The binder covered a patch of phosphopantetheine adenylyltransferase from Mycoplasmatota made up of a helical face, with both nonpolar and charged side chains, and the loops beside it. The structures and outcomes described here came from a predictive model rather than measurement, and real binding may differ.

Target sequence: MKKAIYVGSFDPIHNGHMKVLKKALGLFDEIIVIIANNDFKKNQGNLDERFEQVKRKVEEEKFKNVSIYILEEKYLATWAKENNITYLVRSARNNTDFKYELDLAKLNKEINPDLETILIIPDSEDLEYSSSKFRNFKIDKNK

Starting binder, a 70-residue minibinder: QRRFASRALRRIFYNEYRDEFRAFAREYFKKKRGIDVGLDDDDFEERFSGFSADELRDVGISFLEYRYLD

Predicted complex (target, then binder):
Amino acid sequence: MKKAIYVGSFDPIHNGHMKVLKKALGLFDEIIVIIANNDFKKNQGNLDERFEQVKRKVEEEKFKNVSIYILEEKYLATWAKENNITYLVRSARNNTDFKYELDLAKLNKEINPDLETILIIPDSEDLEYSSSKFRNFKIDKNK
Amino acid sequence: QRRFASRALRRIFYNEYRDEFRAFAREYFKKKRGIDVGLDDDDFEERFSGFSADELRDVGISFLEYRYLD
């Protein structure tokens, strides 16, 4: 049985997150969705509300084998080591995302050498949101 | 610098992420050290001069998660 972590702020959870989660469930038997708190962000949404929103989205999509955890004061790589989970799922839309994800993955491995990061490439329609502000406004309203 | 064993840390402190990281560092020092720093270039690098390699890694992770963890 293969488990993986899917971590994010989910503030709020959106359709892009759910598409990545669906793809991760095609690769792993169980996904642990980890909601990360960031002490340095001023206007974060409430953690319990984010948890309930993630839970509701998972139920609406009828996804099975998903658990949800709130991570507050611990590095993800440390949490993964303590829980014997060696796969972390992330996503990268473009070269900028890829550089960030590579850098974070390398730093996480310095804490936990056994943690492997798997990058899921989003569908091409999600990559097209860099269009004009008028098209982005219309797309956002239809979600 | 050679004290940064990781290419990621060099990108954060000196290169591609530098400006965003400097904005973050003000909040880092305010929350973790109780210091409200001015963010000119001379003060910035001096603030990290006493950090161990592990501390620099930890600051780097905190920054990347702050900026990019969606």
């Amino acid at each position: 049985m293969k488990k993986a972590i899917y971590v994010g702020s989910f503030d709020p959870i959106h359709n892009g997150h759910m598409k990545v989660l669906k793809k991760a469930l095609g690769l792993f038997d169980e996904i642990i969705v980890i909601i990360a708190n960031n002490d340095f962000k001023k206007n974060q949404g409430n953690l319990d509300e984010r948890f309930e929103q993630v839970k509701r989205k998972v139920e609406e999509e009828k996804f099975k084998n998903v658990s949800i955890y709130i991570l507050e004061e611990k590095y993800l790589a440390t949490w993964a080591k303590e829980n014997n989970i060696t796969y972390l799922v992330r996503s990268a839309r473009n070269n900028t995302d890829f550089k960030y994800e590579l850098d974070l993955a390398k730093l996480n491995k310095e804490i936990n050498p056994d943690l492997e990061t798997i990058l899921i490439i989003p569908d091409s329609e999600d990559l097209e949101y860099s269009s004009s502000k008028f098209r982005n406004f219309k797309i956002d309203k239809n979600k | 610098q050679r004290r940064f064993a990781s290419r990621a840390l060099r990108r954060i402190f000196y290169n591609e992420y530098r400006d965003e990281f400097r904005a973050f560092a003000r909040e880092y020092f305010k929350k973790k050290r109780g210091i409200d720093v001015g963010l000119d270039d001379d003060d910035f690098e001096e603030r990290f001069s006493g950090f161990s390699a592990d501390e620099l890694r930890d600051v780097g992770i905190s920054f990347l998660e702050y900026r990019y963890l969606d």

Every edit was made in the binder, and each step was compared with the current lead, the best design up to that point.

The first step was p.Arg67Tyr+p.Leu69Phe. Arg67, in the binder's fourth helix, had no steady partner, while Leu69, in the tail beyond it, touched target Gly8. The pair gave a predicted loss. The model could not place the variant reliably, leaving no contacts to interpret.

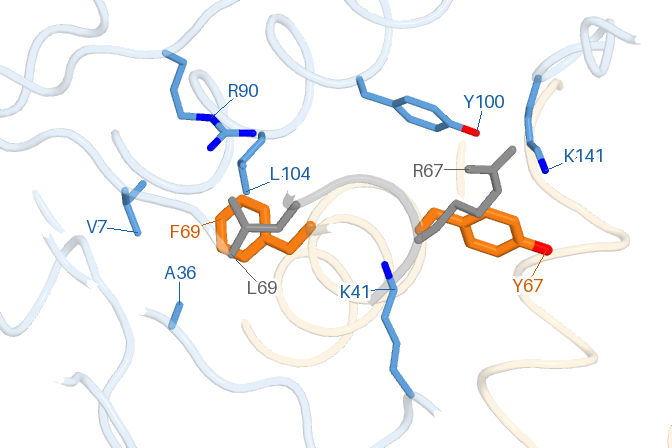
p.Arg67Tyr+p.Leu69Phe, with old side chains in gray, new ones in orange and target residues, including Val7, Ala36 and Arg90, in blue. The close-ups each come from a single predicted structure, whose polar contacts are dashed; the discussion ignores those that don't recur across predictions.

Next, p.Arg67Tyr alone replaced that same unpartnered arginine. It scored below the current lead, again with an uncertain placement. Tyrosine here was thus enough for a predicted loss, although the contacts did not show why.

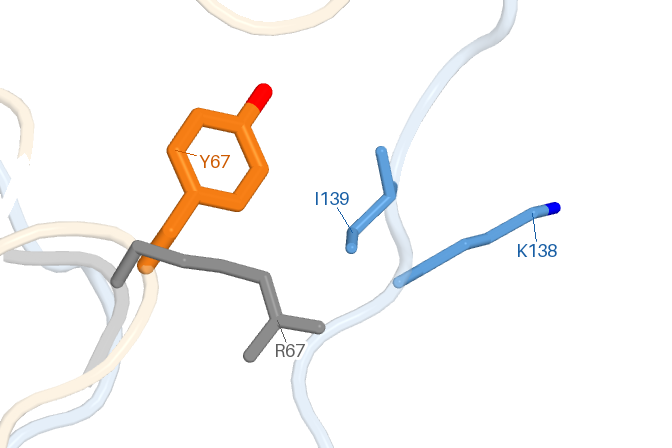
p.Arg67Tyr with target Lys138 and Ile139.

In p.Lys31Glu+p.Arg67Tyr, the tyrosine was joined by a charge reversal in the second helix, where Lys31 lay against target Asp39 and Phe40 and hydrogen-bonded to the Asp39 backbone. This was a poorer predicted binder, with no dependable pose. Glutamate might repel Asp39, but the tyrosine alone could account for the result.

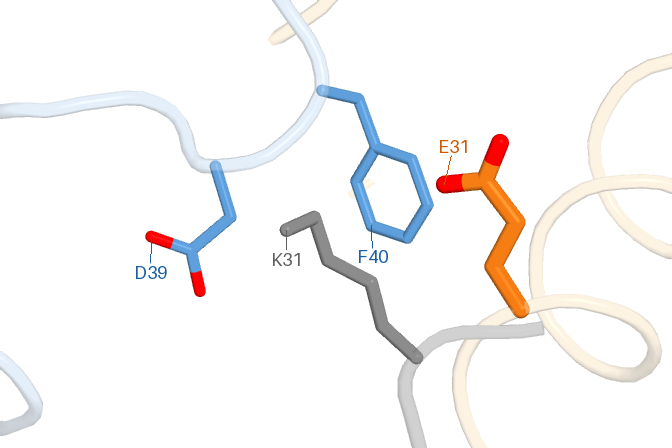
p.Lys31Glu with target Asp39 and Phe40.

The step p.Arg33Phe+p.Leu69Phe replaced a second-helix arginine with no regular target contact and the leucine beside target Gly8. Predicted affinity increased, and the variant became the current lead. Phe33 stayed clear of the interface, whereas Phe69 reached target Val7, Gly8, Ala36, Arg90 and Leu104. The ring probably filled a largely nonpolar recess better than leucine, though neither edit was tested alone.

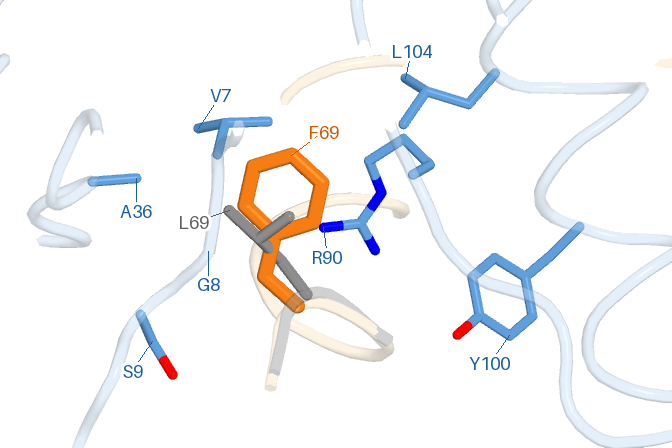
p.Leu69Phe with target residues including Val7, Gly8, Ala36, Arg90 and Leu104.

Then came p.Glu16Arg+p.Lys31Ala. Glu16, in a binder loop, had no lasting partner, and Lys31 rested on target Asp39 and Phe40. The outcome was a large predicted loss, without a reliable pose. Alanine may have been too short to cover that target loop, but the charge reversal could also have mattered.

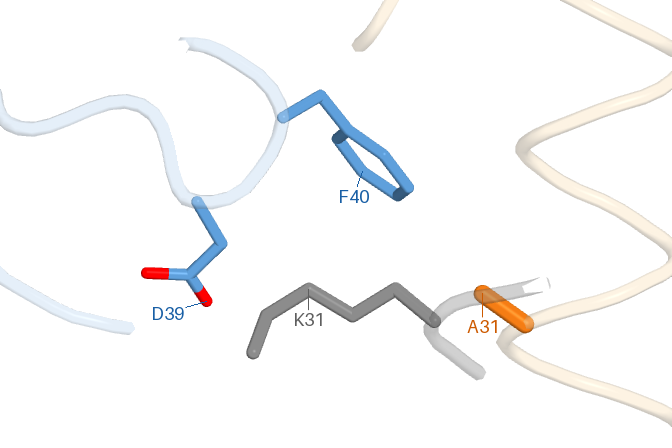
p.Lys31Ala with target Asp39 and Phe40.

At the binder's C-terminal end, p.Tyr68Leu+p.Asp70Gln replaced a tyrosine that leaned on target Tyr100 and an aspartate hydrogen-bonded to target Ser9, Phe10, His14, His17 and Ser131. The pair was predicted to be advantageous and was carried forward. Leu68 settled among target Asp97, Tyr100, Glu101 and Leu104, and binder Arg67 gained a salt bridge to Asp97. Gln70 kept only a backbone bond to Ser9. A snugger fit of leucine against the target helix may have outweighed the lost bonds, but the two effects were not separated.

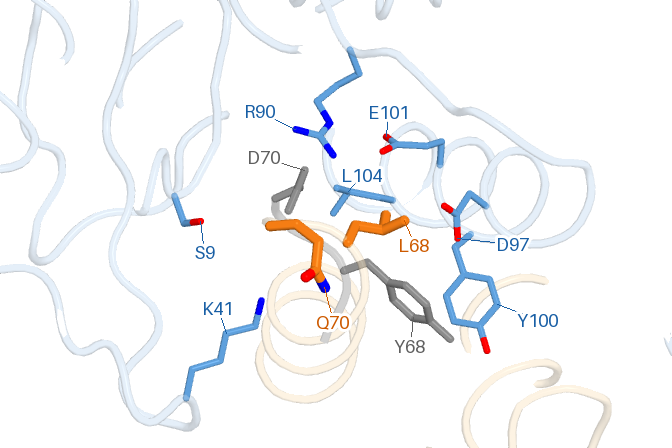
p.Tyr68Leu+p.Asp70Gln with target residues including Ser9, Asp97, Tyr100, Glu101 and Leu104.

With p.Arg57Lys, the fourth helix exchanged an arginine that lay across target Leu107, Glu110 and Ile111 and formed a salt bridge with Glu110. Predicted affinity decreased. Lysine kept the bridge and the Ile111 contact but left Leu107, suggesting that positive charge alone did not substitute for arginine's longer, flat-tipped side chain.

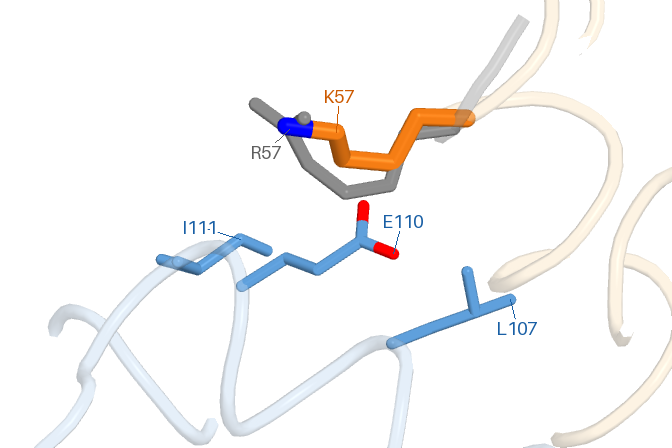
p.Arg57Lys with target Leu107, Glu110 and Ile111.

The edits p.Tyr17Trp+p.Glu27Trp both fell in the second helix. Tyr17 touched target Lys99, Tyr100 and Asp103, hydrogen-bonding to Asp103 and the Lys99 backbone, while Glu27 only grazed target Phe40. The pair was predicted to be tolerated, with no clear change, and was not kept. Trp17 retained only Tyr100, and Trp27 covered Asp39 and Phe40, so new packing may have offset lost hydrogen bonds.

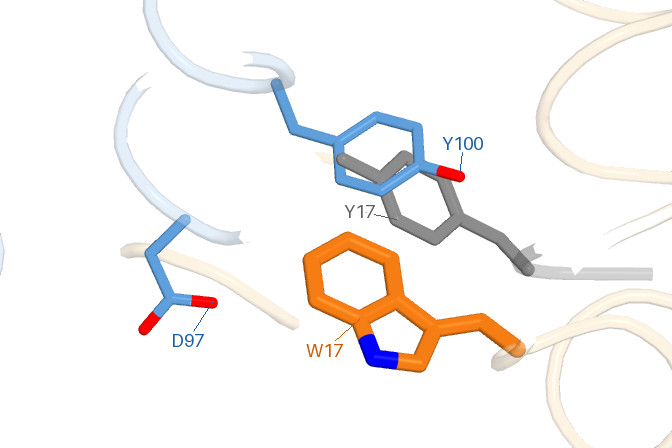
p.Tyr17Trp with target Asp97 and Tyr100, the old binder superimposed on the new pose.

In p.Ile61Phe+p.Leu68Tyr, two fourth-helix residues became aromatic. Ile61 sat among target Tyr75, Leu104, Leu107 and Ile111, and Leu68 among Asp97, Tyr100, Glu101 and Leu104. The variant scored below the current lead. Phe61 kept the same neighbours, but Tyr68 touched only Lys99 and Tyr100, the binder shifted, and its Arg11 lost a salt bridge to target Asp103. Either ring may have been too bulky.

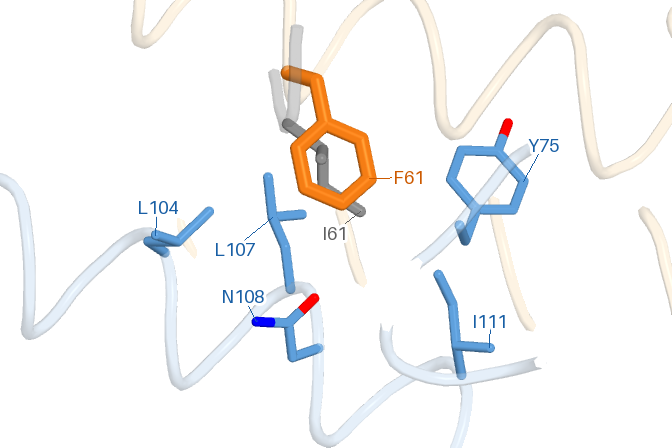
p.Ile61Phe with target Tyr75, Leu104, Leu107, Asn108 and Ile111.

The first-helix edit p.Ile12Thr changed a residue that just brushed target Leu107. Predicted affinity was essentially unchanged, and the current lead stayed. Thr12 made only glancing contact with target Lys99 and Asp103. The position seemed peripheral, although contacts elsewhere rearranged.

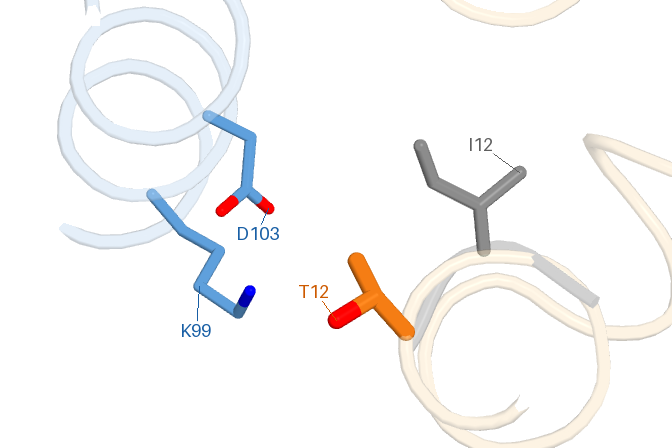
p.Ile12Thr with target Lys99 and Asp103, the old binder superimposed on the new pose.

The step p.Lys31Ala+p.Ile61Ser shortened the lysine that met target Phe40 and the Asp39 backbone, and the isoleucine set among target Tyr75, Leu104, Leu107 and Ile111. It was predicted to be severely damaging, and no trustworthy pose emerged. Small, polar serine would cover that nonpolar patch poorly, though Ala31 may have shared the blame.

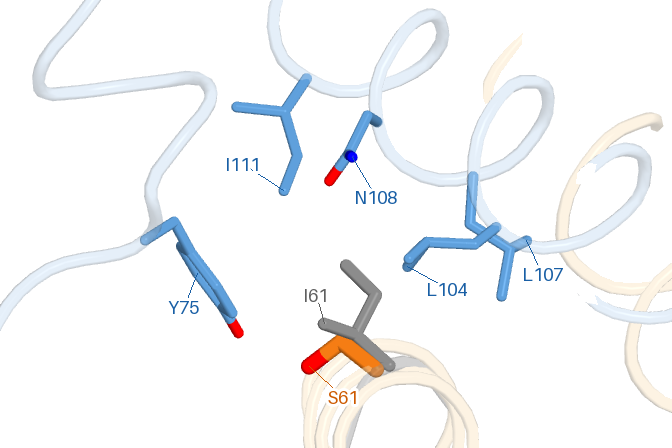
p.Ile61Ser with target residues including Tyr75, Leu104, Leu107 and Ile111, the variant superimposed on the earlier design's pose.

Next, p.Arg57Met+p.Ile61Asp altered the arginine bridged to target Glu110 and the isoleucine in the adjoining nonpolar patch. This was a far poorer predicted binder, and its position could not be settled. Methionine cannot form a salt bridge, and burying aspartate among leucines is usually costly, so both edits were plausible causes.

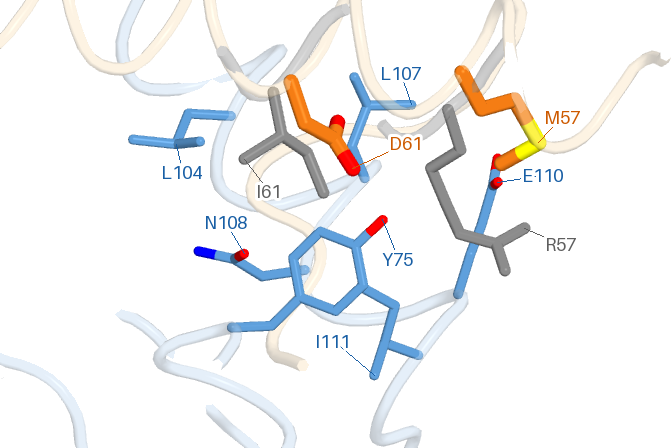
p.Arg57Met+p.Ile61Asp with target residues including Leu107, Glu110 and Ile111, the variant superimposed on the earlier design's pose.

By the time of p.Arg67Trp, Arg67 paired with target Asp97 and lay against Tyr100. The edit brought a predicted loss. Tryptophan kept Tyr100 but gave up the salt bridge. That may have contributed, although tyrosine had fared poorly here before the bridge appeared.

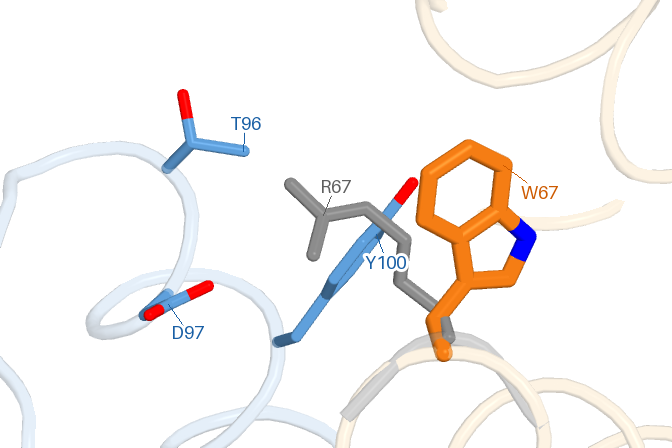
p.Arg67Trp with target Thr96, Asp97 and Tyr100.

The pair p.Ile61Tyr+p.Arg67Phe replaced the isoleucine facing target Tyr75, Leu104, Leu107 and Ile111 and the arginine facing Asp97 and Tyr100. Predicted affinity decreased sharply. Tyr61 kept those neighbours and added a hydrogen bond to target Asn108, but Phe67 lost Asp97, and binder Arg57, Asp58 and Glu65 lost contact with target Leu107, Tyr75 and Leu104, respectively. The larger ring at 61 may have wedged the helix away, compounding the missing bridge.

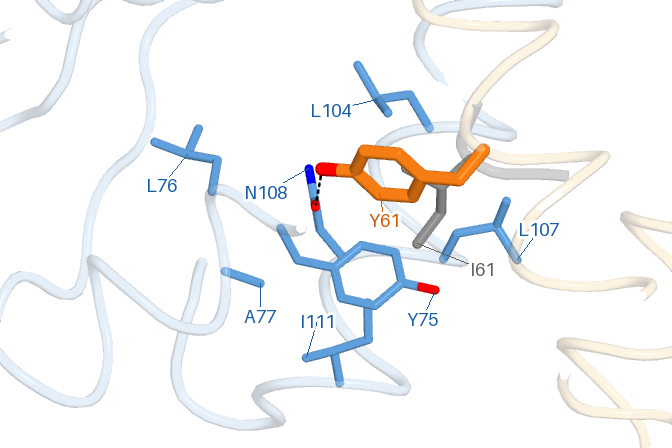
p.Ile61Tyr with target residues including Tyr75, Leu104, Leu107, Asn108 and Ile111.

In p.Leu64Ala+p.Phe69Tyr, the edits fell on a fourth-helix leucine against target Tyr100, Asp103 and Leu104 and the phenylalanine in the recess by target Val7, Gly8 and Ala36. The variant scored far below the current lead and could not be placed with confidence. Alanine could have left a gap, or the added hydroxyl could have crowded the recess.

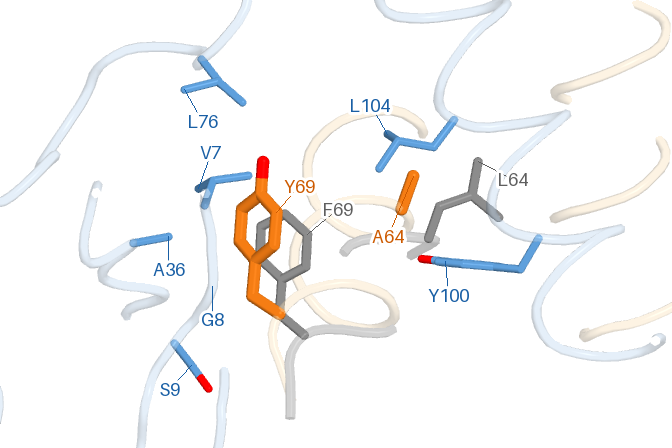
p.Leu64Ala+p.Phe69Tyr with target residues including Val7, Gly8, Ala36, Tyr100 and Leu104.

The edit p.Ile61Val trimmed one carbon from the side chain among target Tyr75, Leu104, Leu107 and Ile111. It yielded a predicted gain and became the current lead. Val61 touched only Tyr75 and Leu107, but binder Ser62 and the Asp58 backbone now hydrogen-bonded to Tyr75. The smaller, still nonpolar residue probably let the helix sit closer to that tyrosine.

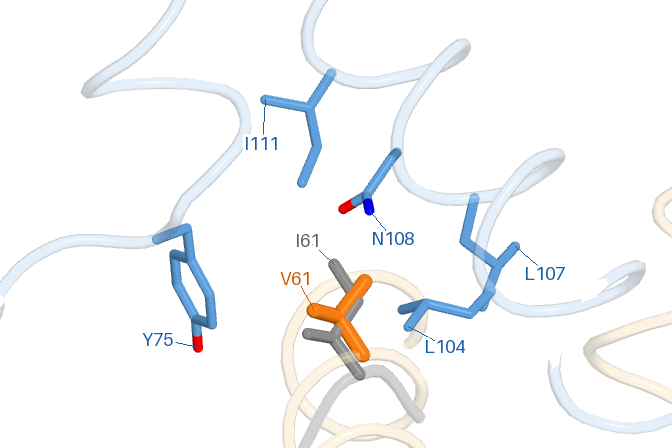
p.Ile61Val with target Tyr75, Leu104, Leu107, Asn108 and Ile111.

The step p.Gln1Ser+p.Arg57Leu changed the N-terminal residue, which had no consistent partner, and Arg57, which now touched only target Ile111. The result was a poorer predicted binder. Ser1 reached target Glu110, and Leu57 met Leu107, Glu110 and Ile111, but binder Ala8 and Leu9 left Leu107, and binder Tyr17 lost its hydrogen bond to target Asp103. Those losses may have outweighed the new contacts, with neither edit singled out.

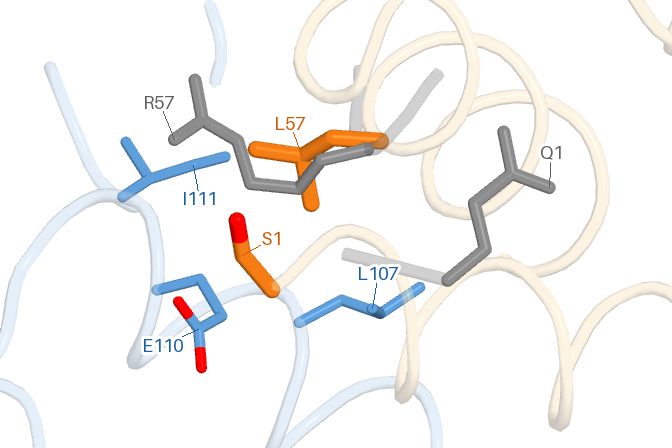
p.Gln1Ser+p.Arg57Leu with target Leu107, Glu110 and Ile111.

The best design overall carried p.Arg33Phe+p.Ile61Val+p.Tyr68Leu+p.Leu69Phe+p.Asp70Gln. It was a far better predicted binder than the start, with a confidently modelled interface.

Final sequence: QRRFASRALRRIFYNEYRDEFRAFAREYFKKKFGIDVGLDDDDFEERFSGFSADELRDVGVSFLEYRLFQ

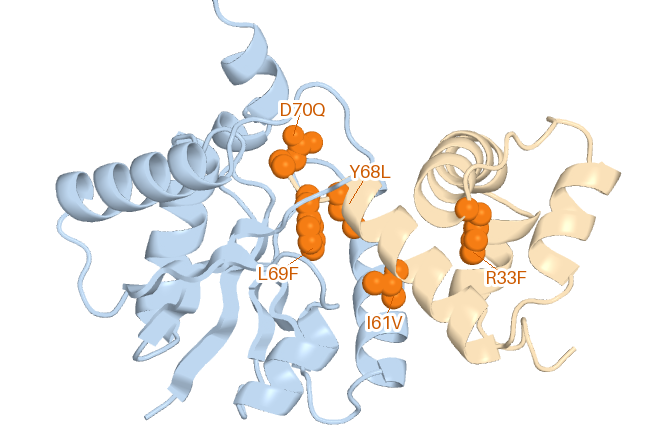
The final complex, with the target in pale blue, the binder in pale orange and side chains that differ from the start as orange spheres.

Against this target, the predictions favored an interface carried by the binder's fourth helix and tail. They preferred a small, branched, nonpolar valine at 61 against target Tyr75 and Leu107, with binder Asp58 and Ser62 hydrogen-bonding to Tyr75. The best design also had leucines at 64 and 68 against target Tyr100 and Leu104, phenylalanine at 69 by target Val7, Gly8 and Ala36, and the backbone of residue 70 bonded to target Ser9, Phe10 and His17, although those choices were never tested singly. Arginine was favored at 57, beside target Ile111, and at 67, beside target Asp97. Support came from binder Arg11 and Tyr17 at target Asp103, and from binder Phe24, Tyr28 and Lys31 around target Phe40.

The clearest things to avoid, by prediction, were lysine at 57 and aromatic rings at 67. Evidence from paired edits also weighed against polar or aromatic residues at 61, against replacing Lys31, and against shrinking Leu64 while adding a hydroxyl at 69.